# Nanobody side chains at an acidic site on a DUF4279 protein

A surface that mixes carboxylates with exposed nonpolar groups poses a double problem: a binder has to cover the greasy parts without stripping water from charges it cannot compensate. The site on this target, a bacterial DUF4279 domain-containing protein, presented such a mixture across its helices, strands and loops. Every statement about binding here was inferred from computed structures, and nothing was measured.

Target sequence: MQYYQVFISAEQTVQAHRILDALIAKQLVFGGPVVGGPAKFLWNFKDSDVPEGMREHKLFTLEQDYNYIISYTREDLKEELVEVAETAALEEVCMISFLPMEPNRSLRILLDASFGGRGASLPPEEVDAVAALTFVPKAEISSRTKSSSGAISSRR

Starting nanobody: QVQLVESGGGLVQAGGSLRLSCAASGLTFSNSITGWFRQAPGKEREFVAAISSSSVTTYADSVKGRFTISRDNSKNTQYLQMNSLKPEDTAVYYCAARKRGFPRAFRGSIYWGQGTQVTVSS

The predicted pose of the binder on its target:
């Protein structure tokens, strides 16, 4: 199964979180950080192409914080992801891009588990292995204490 | 000229229901993403719900399970069914619509109605 890195822009932090929450609720992304910082963009529109409400700007620079959602998705989910993200964004046209990526074994297992609610992609033994990993305490790996014993379920 | 006209607001007791309507002219909802925002006194306008031309919906966490957005493209009208209303839902509710297929617009191409008051008494 081909996985993609996905980047989704949003000008306001509240919009970014609304978009991310909508995508997670429909199991279209693994989830990930919302990162922000100052940004500049060059928009070059012809006058004839500019809608009446935007005709004042042939060249546009945004010099305030701008947000990106950085996450992962599966190849077959990209079209639905775009529609859900654009719907959640409502008042803004979000810029969405996809980059093919090769996850390491641990990340692939987590991605397969995260998207299992949209059709199982993990073999049964890998589902059991993910469950076993969530019971393998990182404290034993990095310390001398008992396992945390918490189960981590990726039933997203 | 694009016009969005809301109706269906009013006074209702907590736990009650209202259905808001927004009819559009000069804009075809079947080619648009449409939705609702609300603004309570002294607060910023907040997102409530949105629906796409393919009937994909998104809701704010505060209204999930209580509100349902829908639309009838043949009447060029969208609806917000509001159930289990709480005093916190008291606000002016605004219809919003964005034209689809304008990928060069940034922060443009959204239209707003004049708003309809919803008051939920305890």

Residues are numbered sequentially along each chain, without an antibody numbering scheme. Each variant carried one swap in the nanobody and was compared with the incumbent, the best design up to that point.

## The CDR3 loop

R104→P replaced a CDR3 arginine that lay against the target's D49 and formed a salt bridge with it. The variant came out behind in the prediction. Proline only grazed the target's V93. Loss of the charge pair was the likely cost, although proline may also have altered the loop's shape.

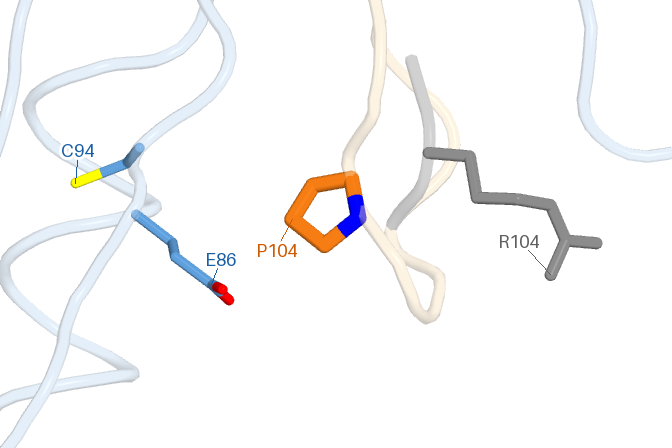
R104→P near target E86 and C94, with the old binder laid onto the new pose, the old side chain gray, the new one orange and target residues blue. Dashes in these pictures mark polar contacts in a single prediction; the discussion ignores those that don't recur across predictions.

S109→K changed a CDR3 serine that had no steady contact with the target. It ranked worse. Lysine found no lasting partner either, so the contacts did not explain the drop.

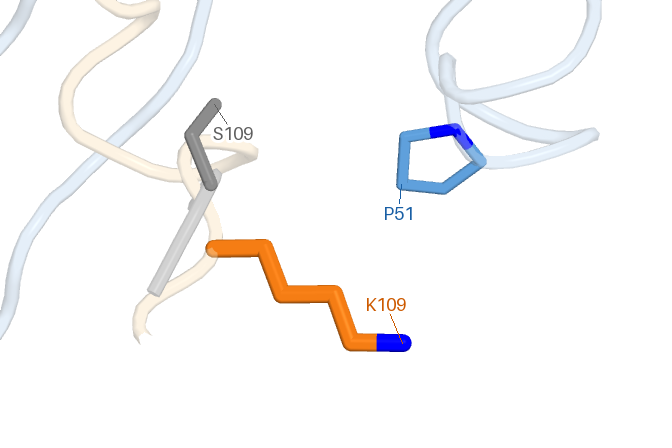
S109→K beside target P51.

R98→I exchanged a CDR3 arginine that hydrogen-bonded to the backbone of target L90 and E91 and rested against the stretch from L90 to V93. This swap was predicted to weaken binding greatly, and the variant could not be placed reliably. Isoleucine is short, branched and without a side-chain donor, so it probably left that backbone unpartnered.

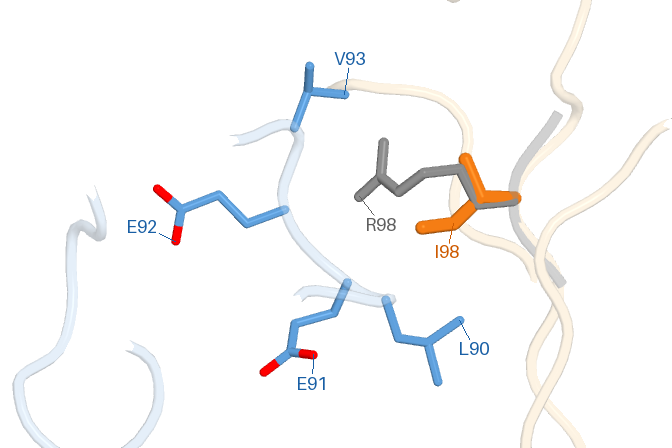
R98→I laid onto the earlier pose, with target L90, E91, E92 and V93.

## CDR2 against the helices

T58→V altered a CDR2 threonine that sat on the target's A88. The variant outperformed the starting design in silico. Valine kept A88 and also reached target A22 and T87, while binder F106 lost touch with target F60. Valine has nearly threonine's shape, with a methyl in place of the hydroxyl, which probably suited this largely nonpolar patch. The variant became the incumbent.

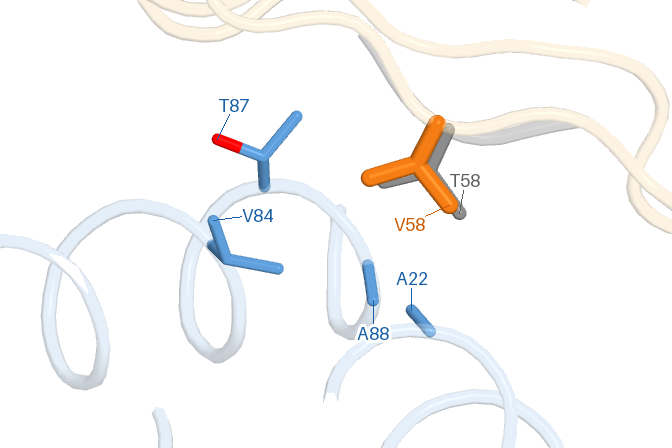
T58→V among target A22, V84, T87 and A88.

## The middle of CDR3

F102→L shrank a CDR3 side chain that, in the new incumbent, lay against target D49. The ranking was essentially unchanged. Leucine merely brushed target V93, suggesting that the aromatic ring had contributed little.

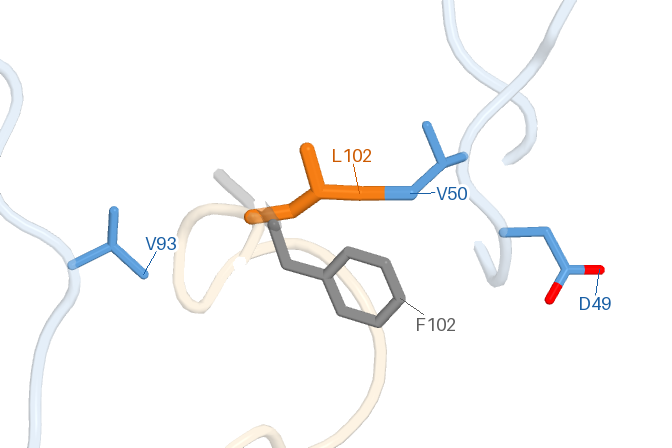
F102→L with target D49, V50 and V93.

R107→P removed an arginine with no persistent target contact. The variant drew level with the incumbent in the prediction. Proline made no steady contact either, and binder R98 stopped leaning on target L90. The loop apparently tolerated both the lost charge and the stiffer backbone.

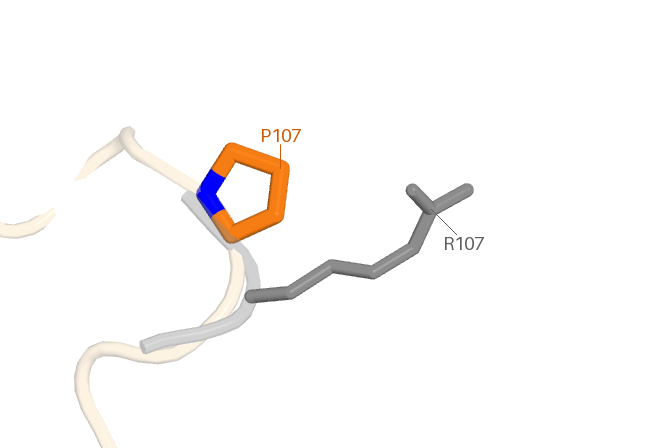
R107→P, with the old binder laid onto the new pose and no target residue near enough to draw.

F106→Y added a hydroxyl to a ring then resting on target F45 and V50. Predicted binding stayed about the same. Tyrosine lay against target V50 and P51, so the ring seemed to trade one nonpolar contact for another. None of these three swaps was kept.

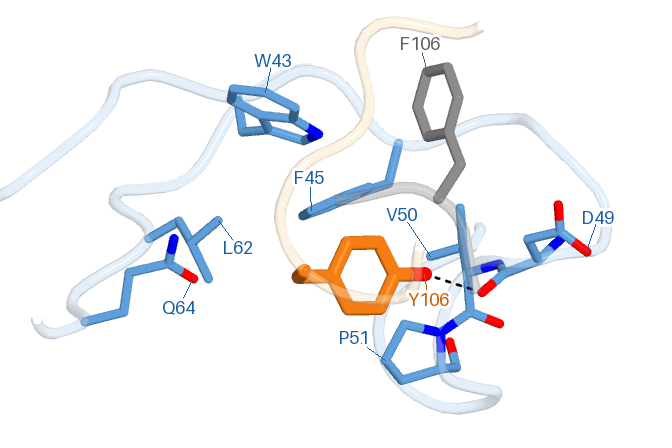
F106→Y near target W43, F45, V50 and P51, with the old binder laid onto the new pose.

## The helix and loop from target E83 to V93

S52→Y enlarged a CDR2 serine that hydrogen-bonded to target E83 and fitted against E83 and T87. The variant was expected to be a much weaker binder, and no dependable complex emerged. Serine sat close to the helix, where an aromatic ring probably had no room.

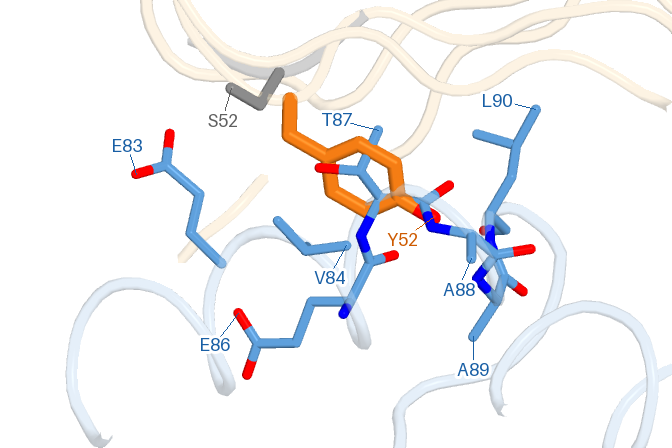
S52→Y laid onto the earlier pose, beside target E83, E86, T87 and L90.

R98→W replaced the arginine that, in this incumbent, bonded to the backbone of target L90 and lay along L90, E92 and V93. It ranked far worse, leaving the binding mode uncertain. Tryptophan has a donor, but one fixed in a broad, rigid ring that presumably could not follow arginine's path.

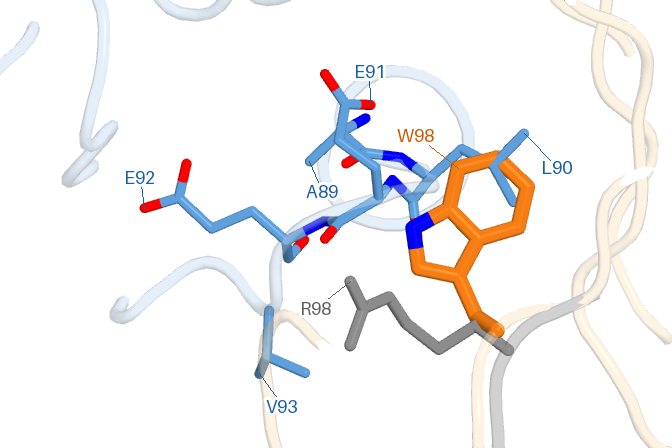
R98→W laid onto the earlier pose, along target A89 to V93.

S52→K put a long, positive side chain in place of the serine bonded to target E83. The variant fell far behind in the prediction and had no trustworthy pose. Lysine could in principle pair with glutamate, but together with the tyrosine result this pointed to size as the limiting factor.

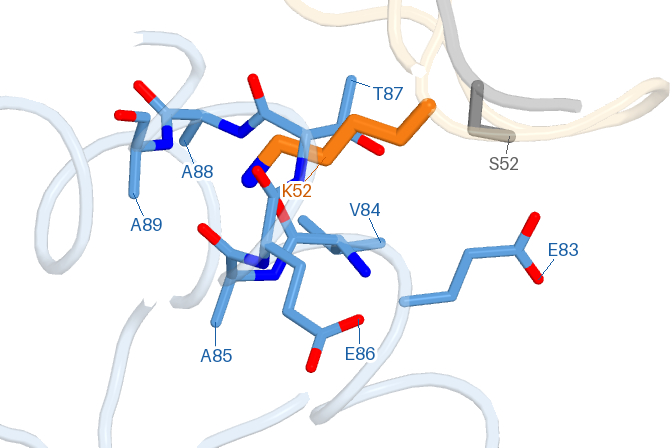
S52→K laid onto the earlier pose, along target E83 to A89.

R98→Y set a phenol where arginine had met the target's L90 backbone, E92 and V93. It underperformed heavily in silico, without a credible docking arrangement. A hydroxyl on a stiff, neutral ring was apparently no substitute for a flexible cation.

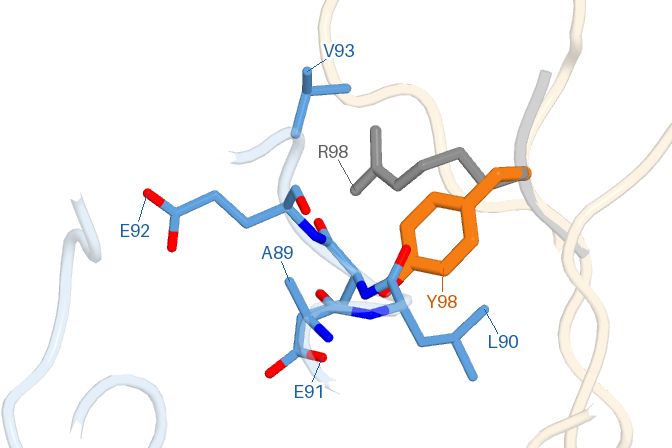
R98→Y laid onto the earlier pose, with target L90, E91, E92 and V93.

S54→G stripped the side chain from another CDR2 serine hydrogen-bonded to target E83. The variant ranked about as well as the incumbent and was not retained. Glycine bonded to E83 through its backbone, which probably made up for the missing hydroxyl. Elsewhere, binder F102 picked up target F45, and binder R98 eased off L90.

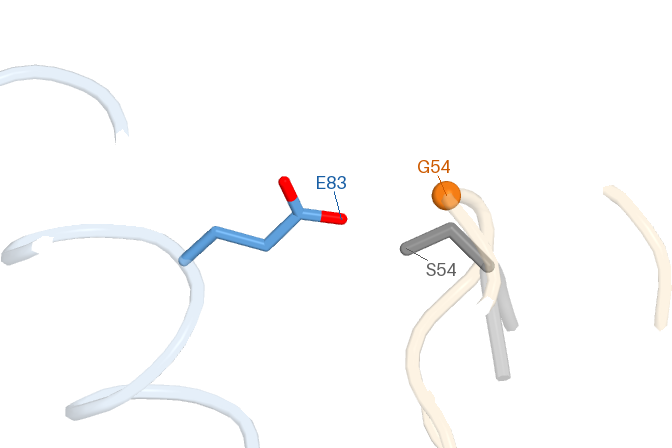
S54→G next to target E83.

V58→Y brought a ring to the position where valine touched target A22, T87 and A88. The swap was predicted to weaken binding sharply, and the complex could not be modelled with confidence. Since both threonine and valine had fitted, tyrosine was most likely too large for the space against these helices.

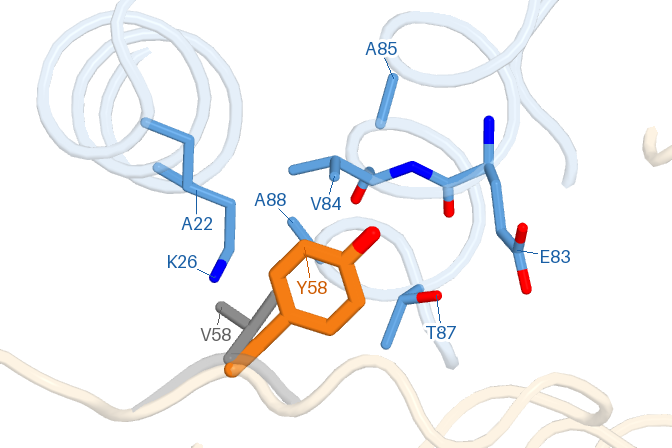
V58→Y laid onto the earlier pose, among target A22, K26, V84, T87 and A88.

R98→H shortened the side chain that ran along target L90, E92 and V93 and bonded to the L90 backbone. The variant ranked much worse, with no settled placement. Histidine can donate a hydrogen bond, but it is mostly uncharged at neutral pH and probably lacked the reach.

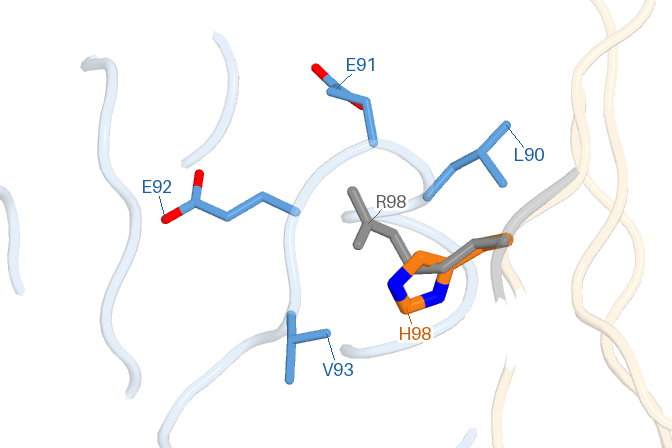
R98→H laid onto the earlier pose, facing target L90 to V93.

R98→K exchanged the same arginine, with its hold on the target's L90 backbone, for an amine-tipped chain. This variant matched the incumbent in silico but did not replace it. Lysine lay against target L90 and bonded to the backbone of E92, while binder I110 gained contact with L90 and binder F47 lost it. Taken together, the swaps at position 98 suggested a need for a long, flexible, positive donor able to reach this acidic loop's backbone.

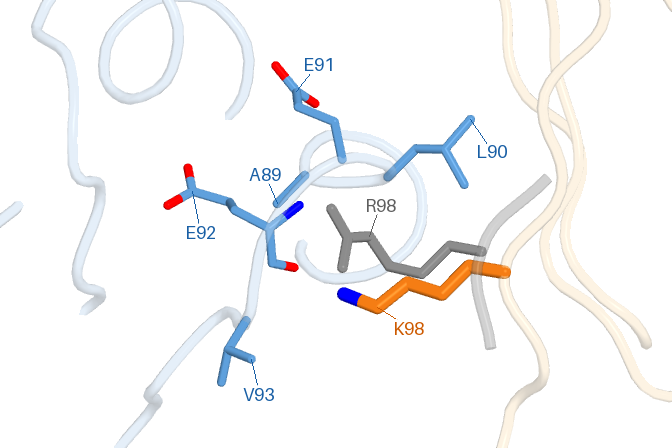
R98→K with target A89, L90, E91, E92 and V93.

## Around target L90 and E91

T34→D introduced a negative charge at a CDR1 threonine that only skimmed target L90. It came out neither ahead nor behind in the prediction and was not kept. Aspartate was just as marginal a contact, and binder R98 lost touch with target V93. The side chain probably lay too far from the target's glutamates for its charge to matter.

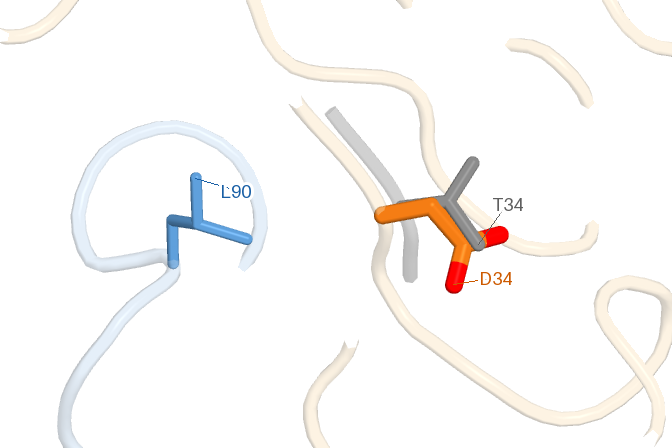
T34→D near target L90.

I110→A trimmed a CDR3 isoleucine that rested on target E91. The variant was expected to be a stronger binder and became the incumbent. Alanine still touched E91, and the two backbones now shared a hydrogen bond. Binder R104 regained its salt bridge with target D49, binder F106 returned to target F60, and the backbone of binder R107 bonded to target E11. Binder D61 no longer sat near the like-charged target D21, while binder S52 lost its close packing on E83 but kept the hydrogen bond. Removing bulk probably let CDR3 settle closer, though the gain could not be assigned to any single contact.

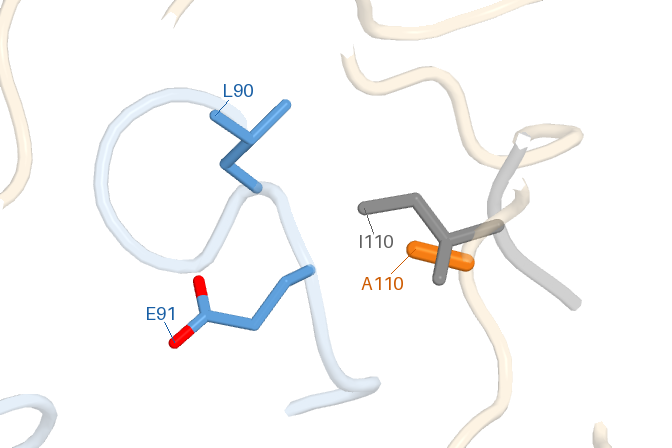
I110→A beside target L90 and E91.

## The whole interface

The best design carried T58→V + I110→A. It ranked far better than the starting nanobody, although its predicted interface was only moderately confident.

Best design: QVQLVESGGGLVQAGGSLRLSCAASGLTFSNSITGWFRQAPGKEREFVAAISSSSVTVYADSVKGRFTISRDNSKNTQYLQMNSLKPEDTAVYYCAARKRGFPRAFRGSAYWGQGTQVTVSS

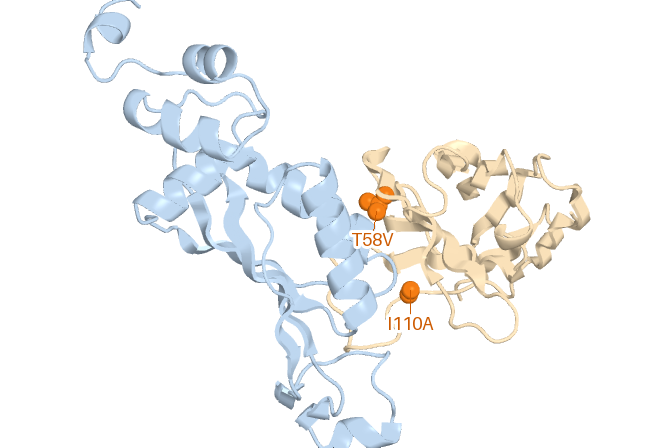
The final complex, with the target pale blue, the binder pale orange and the side chains that differ from the start as orange spheres.

In that model, binder I33, F37, F47 and A50 surrounded target L90, and binder R100 formed salt bridges with target E83 and E86. Binder F106 lay against a patch including target F41, W43, F60 and Y66. Of these positions only 106 was varied, so the roles of the others rested on modelled contacts alone.

The predictions favored a long, positive side chain at binder position 98, arginine or lysine, bonding to the target backbone around L90 to E92. Along the helices they favored compact residues: serine at 52 to bond with target E83, and valine at 58 to cover A22, T87 and A88. In CDR3 they preferred alanine to isoleucine at 110, beside target E91, and arginine to proline at 104, opposite D49. Positions 34, 54, 102, 106 and 107 tolerated the swap tried at each, with no predicted gain. The computed results argued against rings or isoleucine at 98, long or bulky side chains at 52, tyrosine at 58 and lysine at 109. Even on this acidic site, added positive charge brought no predicted benefit where it seemed to lack room or a partner.